# Side-chain replacements in an antibody Fv against a MOSC domain

The target was a MOSC domain-containing protein from an Acidimicrobiia bacterium, possibly a single domain of the full protein: MAHVTGIHISEDTWPGRPHSVEEVEAIAGQGLVGDRKFGARRQISIVSTEELDEAAAKLGDAIPMGSTRRQITISEGRFTREPGSAIRLGDVVVEVAGDCSPCDEMEESVGPGARAALVQLGGVVGAIVEGGVIRVGDPVEFE

The starting binder was an antibody Fv with a heavy and a light variable domain: VH: EVQLVESGGGLVKPGGSLKLSCTASGFTFSKSWMSWVRQTPEKRLEWVAFILWDDDNPYYPDTVKGRFTISRDNAENTLYLQMSSLKSEDTAIYYCARSTPSSLDYWGLGTTLTVSS VL: DIQMTQSPSSLSASLGGRVTITCKASQDIRDVLAWYQHKPGKGPRLLIHYVYYLLPGIPSRFSGSGSGRDYSFSISNLEPEDVATYYCLQILEDDSFGAGTKLELK

Backbone model:
Amino acid sequence: MAHVTGIHISEDTWPGRPHSVEEVEAIAGQGLVGDRKFGARRQISIVSTEELDEAAAKLGDAIPMGSTRRQITISEGRFTREPGSAIRLGDVVVEVAGDCSPCDEMEESVGPGARAALVQLGGVVGAIVEGGVIRVGDPVEFE
Amino acid sequence: EVQLVESGGGLVKPGGSLKLSCTASGFTFSKSWMSWVRQTPEKRLEWVAFILWDDDNPYYPDTVKGRFTISRDNAENTLYLQMSSLKSEDTAIYYCARSTPSSLDYWGLGTTLTVSS
Amino acid sequence: DIQMTQSPSSLSASLGGRVTITCKASQDIRDVLAWYQHKPGKGPRLLIHYVYYLLPGIPSRFSGSGSGRDYSFSISNLEPEDVATYYCLQILEDDSFGAGTKLELK
Repeated sequence: MAHVTGIHISEDTWPGRPHSVEEVEAIAGQGLVGDRKFGARRQISIVSTEELDEAAAKLGDAIPMGSTRRQITISEGRFTREPGSAIRLGDVVVEVAGDCSPCDEMEESVGPGARAALVQLGGVVGAIVEGGVIRVGDPVEFE
Repeated sequence: EVQLVESGGGLVKPGGSLKLSCTASGFTFSKSWMSWVRQTPEKRLEWVAFILWDDDNPYYPDTVKGRFTISRDNAENTLYLQMSSLKSEDTAIYYCARSTPSSLDYWGLGTTLTVSS
Repeated sequence: DIQMTQSPSSLSASLGGRVTITCKASQDIRDVLAWYQHKPGKGPRLLIHYVYYLLPGIPSRFSGSGSGRDYSFSISNLEPEDVATYYCLQILEDDSFGAGTKLELK
């Protein structure tokens, strides 16, 4: 059963570094309180350890939690990347916008080769449609 | 069915002001993000404003920032665009559109603004 | 600001044929790209979002592809209803459109 394993928040865009928190408030239609994406259209990114393990195997090196700059890490699961699908994080519901495409800034953070290794394995981005508090340990459902 | 109906366009002199309205139906307006997009006489499409669920988070390109104000009345299912200090370059058909995290999925038919001496 | 360079500016093609329109972004737009059809007197109609995904009711003869900075949109088996102007849109940041491609039938 999938659950939240990490939450990483950054007040600043690149080169600002995310920091780990145990919980974060999610405001429907707006985003994660205290995060740089608050008020954006794509407010929340979610990555799974299952997909990251595959990416790490392709990379030939570890991918530390938080190094991909995705805000929510979940223990397992593979994402449907079609816009409009939903993911529940405890009481919070996220509408998926699509793939969280790897970029040059993410590769700079993780290391050489990471952009190619994370193609279709770097999680999804979305918007919060039902708010609440997301906590490490919360159950995750793909709806 | 989703419907978006713009109104309030007209002819205005340079330096003038005009307020556009867009009435919405067929969806939950108060839980939808909204945009204004214009089509110039050269047939170019240009984003001019974006707003989240309330008035606290408007966004604009530099070309209109400080001159245009997007707002909404969720009780009346109505989106607004207050335009001031109008220039001839603002001549366009103005569309309201519903925004999703990945697209502008429904648009109105537009209302025309002409800025001319 | 992200510039979208759309080409060609116009196309003329036969019924039943195939056309391809391209958009090149000035920077990586991470697949946050949509394609629109616009006919005079109407609002633009969303056909495809996130590069590949057709909206409900859009025929499968419309398709999209691409990644990074380079994206393509194709219409196969052209029909008279396809006469329109087509635009790409990126909404990664500060939404911007391609200049449009006017499609006409021979």

Residues are numbered sequentially along each chain, with no antibody numbering scheme. All structures and binding effects described here were predicted by computation, and none was measured in a laboratory.

## The site

The Fv sat on a patch of loops and strands. The heavy chain covered target A28, G29, G39 and A127, while the light chain lay over target R81 to P83 and D99 to C103 and reached R115 on a helix. Both chains met target R41, R42, P83 and A97.

## Trial 1: heavy D54→N / light L92→N

Heavy D54, in CDR-H2, grazed target Q30. Light L92, in CDR-L3, hydrogen-bonded to target R42 through its backbone. Together, the replacements were expected to enhance affinity, and both were carried forward.

The asparagines made the same contacts as their predecessors, so the contacts did not explain the gain. Neither replacement was tested alone, and neither could take the credit.

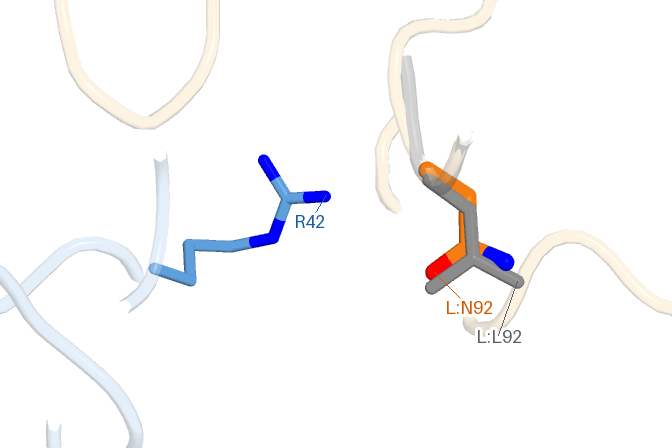
Light L92→N beside target R42, with the old side chain gray, the new one orange and the target blue. Dashes in these pictures mark polar contacts in a single prediction; a bond that most other predictions lack is treated as absent in the text.

## Trial 2: light E93→Q

Light E93, in CDR-L3, lay at the edge of contact with target R41 and R42. Exchanging its acid for an amide was expected to reduce affinity, so E93 stayed.

Glutamine brushed only target R42, and heavy P101 lost its packing on target A127. Charges attract over a distance, so the glutamate may have helped near the two arginines even without a salt bridge.

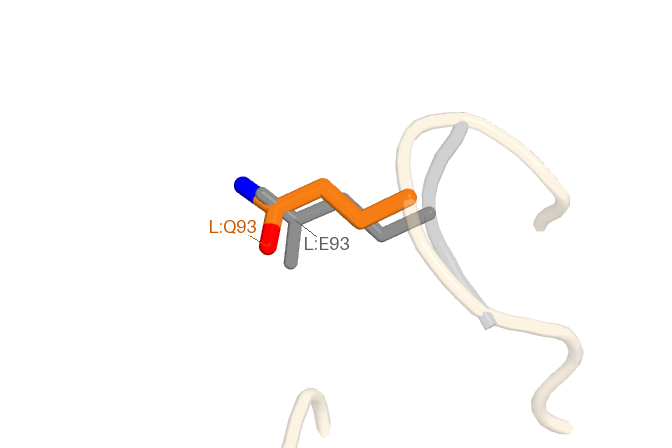
Light E93→Q, with no target residue near enough to be drawn.

## Trial 3: heavy L52→R / heavy P101→E

Heavy L52, in CDR-H2, lightly touched target G29 and G39. Heavy P101, in CDR-H3, packed against target A97 and A127, and its backbone hydrogen-bonded to target R42. The pair was expected to reduce affinity sharply and was discarded.

The variant could not be placed reliably on the target. Both replacements put longer, charged side chains against small residues, which may have crowded the site or buried a charge. Their effects could not be separated.

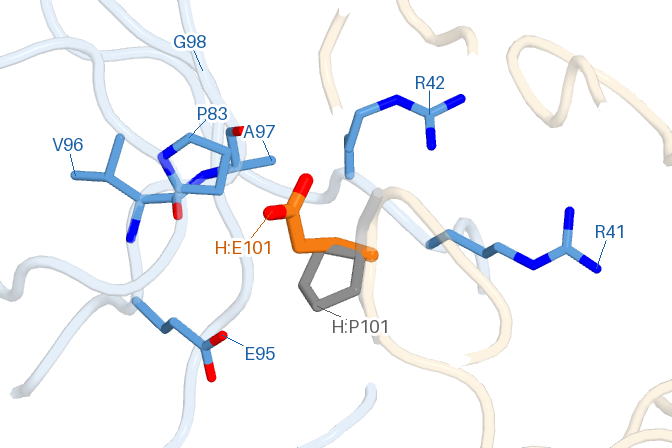
Heavy P101→E, laid onto the earlier design's pose, among target R41, R42, E95 and A97.

## Trial 4: light D28→T

Light D28, in CDR-L1, formed a salt bridge with target R115. With threonine there, a large drop in affinity was expected, and the aspartate was retained.

No dependable pose emerged. Threonine is neutral and cannot form an ion pair, so this single replacement suggested that the bridge to target R115 anchored the light chain.

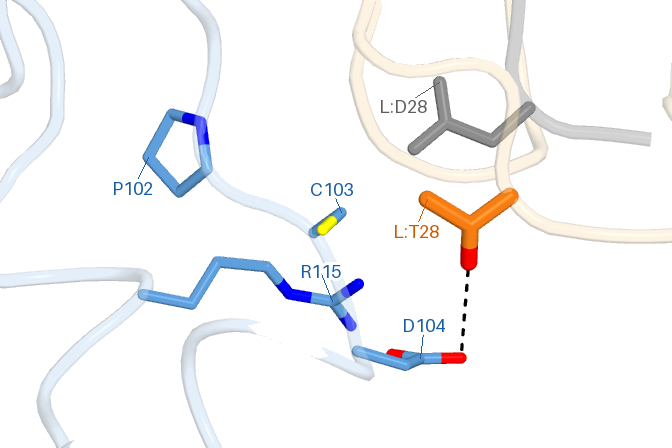
Light D28→T near target P102, C103, D104 and R115.

## Trial 5: heavy T100→Y

Heavy T100, in CDR-H3, made only marginal contact with target R41. Tyrosine was expected to reduce affinity greatly and was not adopted.

The model settled on no clear binding arrangement. The ring may have been too large for this position or may have reshaped the loop. Having little contact with the target did not make a residue safe to enlarge.

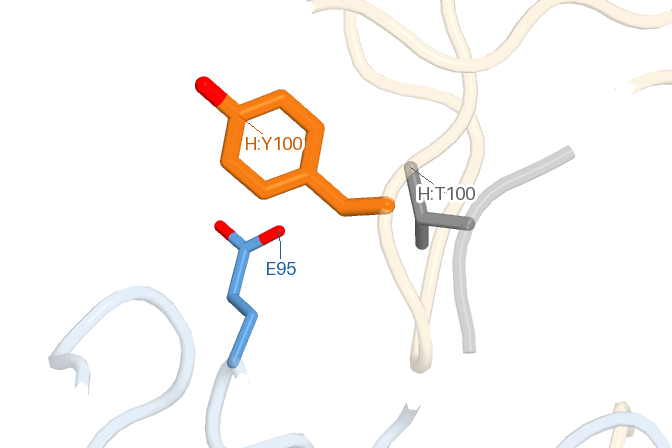
Heavy T100→Y near target E95.

## Trial 6: heavy N57→F

Heavy N57, in CDR-H2, had no consistent contact with the target. Phenylalanine was expected to enhance affinity, and it joined the best design so far.

The new ring packed against target Q30, F38 and G39. It probably helped by covering surface that asparagine had left unused. An exposed phenylalanine and the bare backbone of a glycine are good partners for a flat, nonpolar ring.

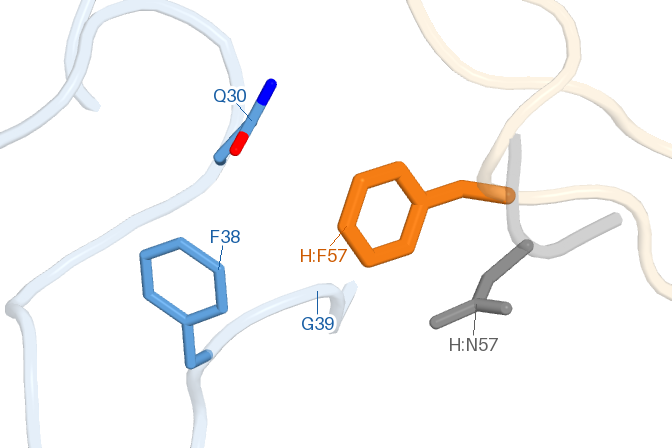
Heavy N57→F with target Q30, F38 and G39.

## Trial 7: heavy N54→Y / light Y53→E

Heavy N54 still grazed target Q30, while light Y53, in CDR-L2, rested against target E82 and P83. A steep reduction in affinity was expected from this combination, and neither replacement was kept.

The Fv adopted a different pose, with heavy Y54 just reaching target E95 and V129 and light E53 just reaching target S101. Trading a ring on proline for an acid beside target E82 was a plausible cause, although the bulkier heavy residue could also have contributed.

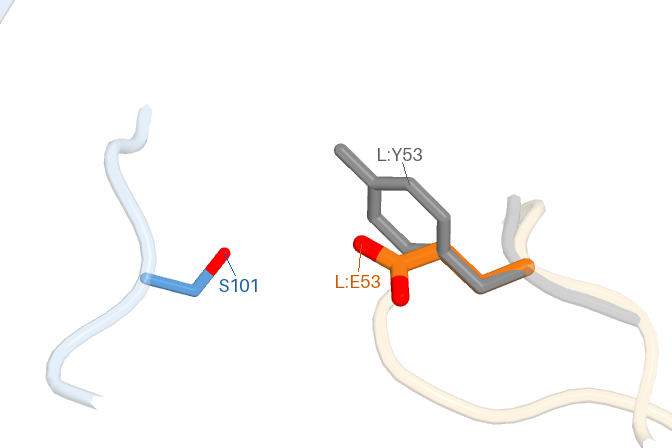
Light Y53→E near target S101, with the old binder laid onto the new pose.

## Trial 8: heavy W33→D / light Y50→W

Heavy W33, in CDR-H1, packed against target R41, Q43 and A127. Light Y50, in CDR-L2, covered target P83, A97 and G98 and hydrogen-bonded to the backbone of target D99. This variant was expected to have much lower affinity and was set aside.

Its position on the target was uncertain. Aspartate removed a broad aromatic surface, while tryptophan added bulk and lacked tyrosine's hydroxyl. Either change could have been responsible.

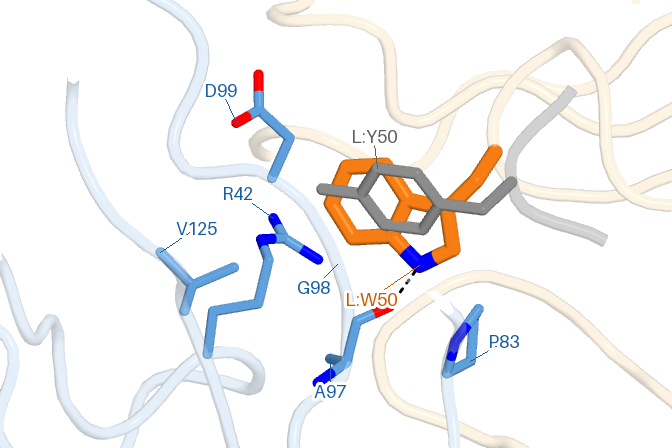
Light Y50→W among target P83, A97, G98 and D99.

## Trial 9: heavy P101→W / light I91→Y

Heavy P101 packed on target A97, and light I91, in CDR-L3, on target R41. Both hydrogen-bonded to target R42 through their backbones. The two aromatic replacements were expected to reduce affinity severely, so the best design so far stood.

No reliable complex was predicted. Two large rings may have overfilled the space around the target's arginines, though the trial could not show whether one alone would have done so.

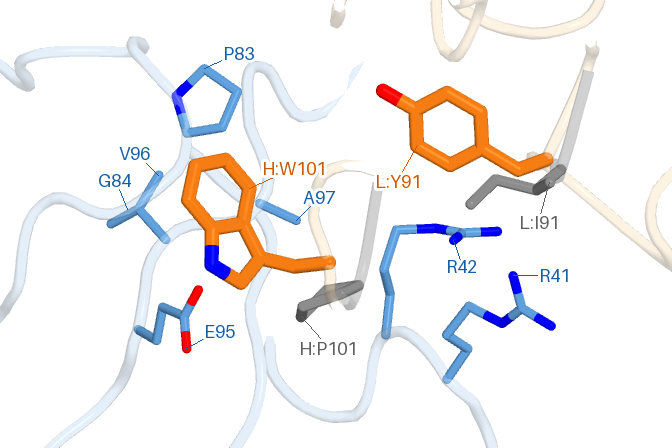
Heavy P101→W / light I91→Y, laid onto the earlier design's pose, near target R41, R42, E95 and A97.

## Trial 10: light D94→G

Light D94, in CDR-L3, made no lasting contact with the target. Glycine was expected to leave affinity about the same and was not carried forward.

It made no lasting contact either. Unlike its neighbor light E93, this acid appeared to contribute little.

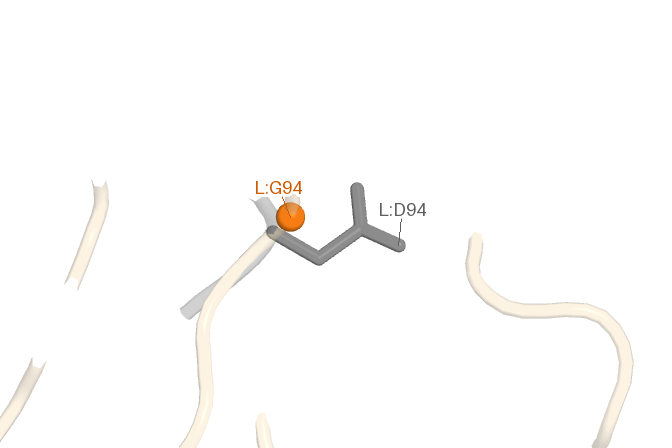
Light D94→G, with no target residue within drawing range.

## Trial 11: heavy W33→F

Heavy W33 lay against target R41, Q43 and A127. The smaller ring was expected to enhance affinity and became part of the best design so far.

Phenylalanine kept target R41 and A127 and exchanged Q43 for G29. Heavy D56 gained a hydrogen bond to target Q30, although heavy F57 stopped packing on that residue. Heavy P101 gained packing on target E95, and heavy S102 on target A97. Phenylalanine probably let the neighboring loops settle closer while preserving the aromatic surface that aspartate had lacked in trial 8.

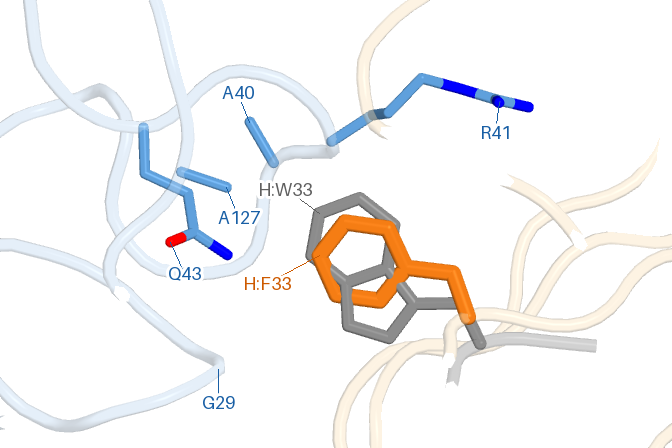
Heavy W33→F among target G29, R41, Q43 and A127.

## Trial 12: heavy P101→A

Heavy P101 now packed on target E95, A97 and A127 and still bonded through its backbone to target R42. Little change in affinity was expected with alanine, and proline remained.

Alanine kept the hydrogen bond but lost the packing, and heavy S102 lost its packing on target A97. Those packing contacts thus seemed dispensable. A compact residue may have been what mattered, which would fit the results with glutamate and tryptophan, though both had come with second replacements.

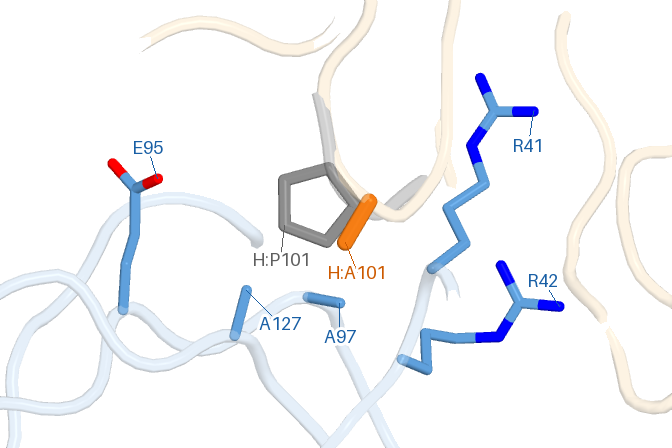
Heavy P101→A near target R42, E95, A97 and A127.

## Trial 13: light I91→E

Light I91 packed on target R41, with its backbone bonded to target R42. Expected affinity was essentially unchanged by glutamate, which was not adopted.

Glutamate preserved both contacts and added a salt bridge to target R41, but light Y50 lost its hydrogen bond and packing with target D99. That loss, or the cost of stripping water from a charge, may have canceled the new bridge.

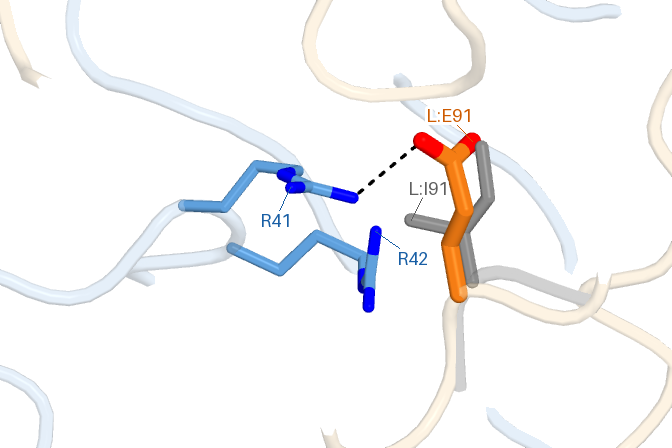
Light I91→E beside target R41 and R42.

## Trial 14: light H49→A

Light H49, a framework residue, packed against target P83. Shortening it to alanine was expected to make little difference to affinity, and histidine stayed.

Alanine only skimmed the proline. Light Y50 and Y53 also covered target P83, which may have made the histidine's contribution minor.

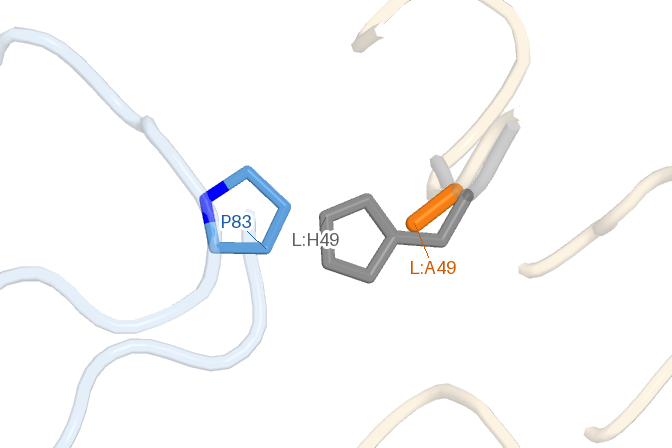
Light H49→A beside target P83.

## The final design

The best design overall came from trial 11 and carried heavy W33→F / heavy D54→N / heavy N57→F / light L92→N. It was expected to enhance affinity greatly over the start, and its interface was predicted with confidence.

Its sequence was: VH: EVQLVESGGGLVKPGGSLKLSCTASGFTFSKSFMSWVRQTPEKRLEWVAFILWNDDFPYYPDTVKGRFTISRDNAENTLYLQMSSLKSEDTAIYYCARSTPSSLDYWGLGTTLTVSS VL: DIQMTQSPSSLSASLGGRVTITCKASQDIRDVLAWYQHKPGKGPRLLIHYVYYLLPGIPSRFSGSGSGRDYSFSISNLEPEDVATYYCLQINEDDSFGAGTKLELK

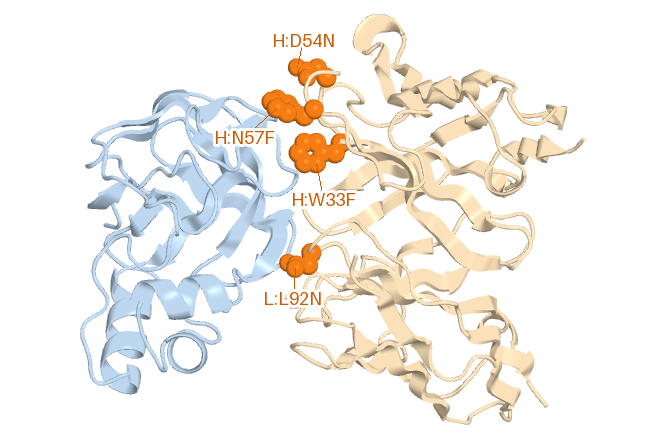
The whole final complex, with the target pale blue, the binder pale orange and side chains that differ from the start as orange spheres.

## What this target wants from a binder

The predictions favored aromatic packing around a pair of target arginines, supported by well-placed acids. Phenylalanine suited heavy 33, against target G29, R41 and A127, and heavy 57, against target F38 and G39. Tyrosines at light 50 and 53 covered target P83 and its surroundings, although neither was tested alone.

An acid was favored at light 28, paired with target R115, and at light 93, near target R41 and R42. Light D95 also bridged to target R41 but was never varied. Target R42 was held by the backbones of heavy 101, light 91 and light 92, and these bonds survived several side-chain changes. The asparagines at heavy 54 and light 92 were favored as a pair.

The predictions argued against neutralizing light D28 or E93 and against a large ring at heavy 100. Less certainly, because the replacements came in pairs, they discouraged charge at heavy 33, 52 and 101 and light 53, and added bulk at heavy 54 and 101 and light 50 and 91. Heavy 101 was best kept compact, while light 49 and 94 tolerated smaller residues with no predicted gain.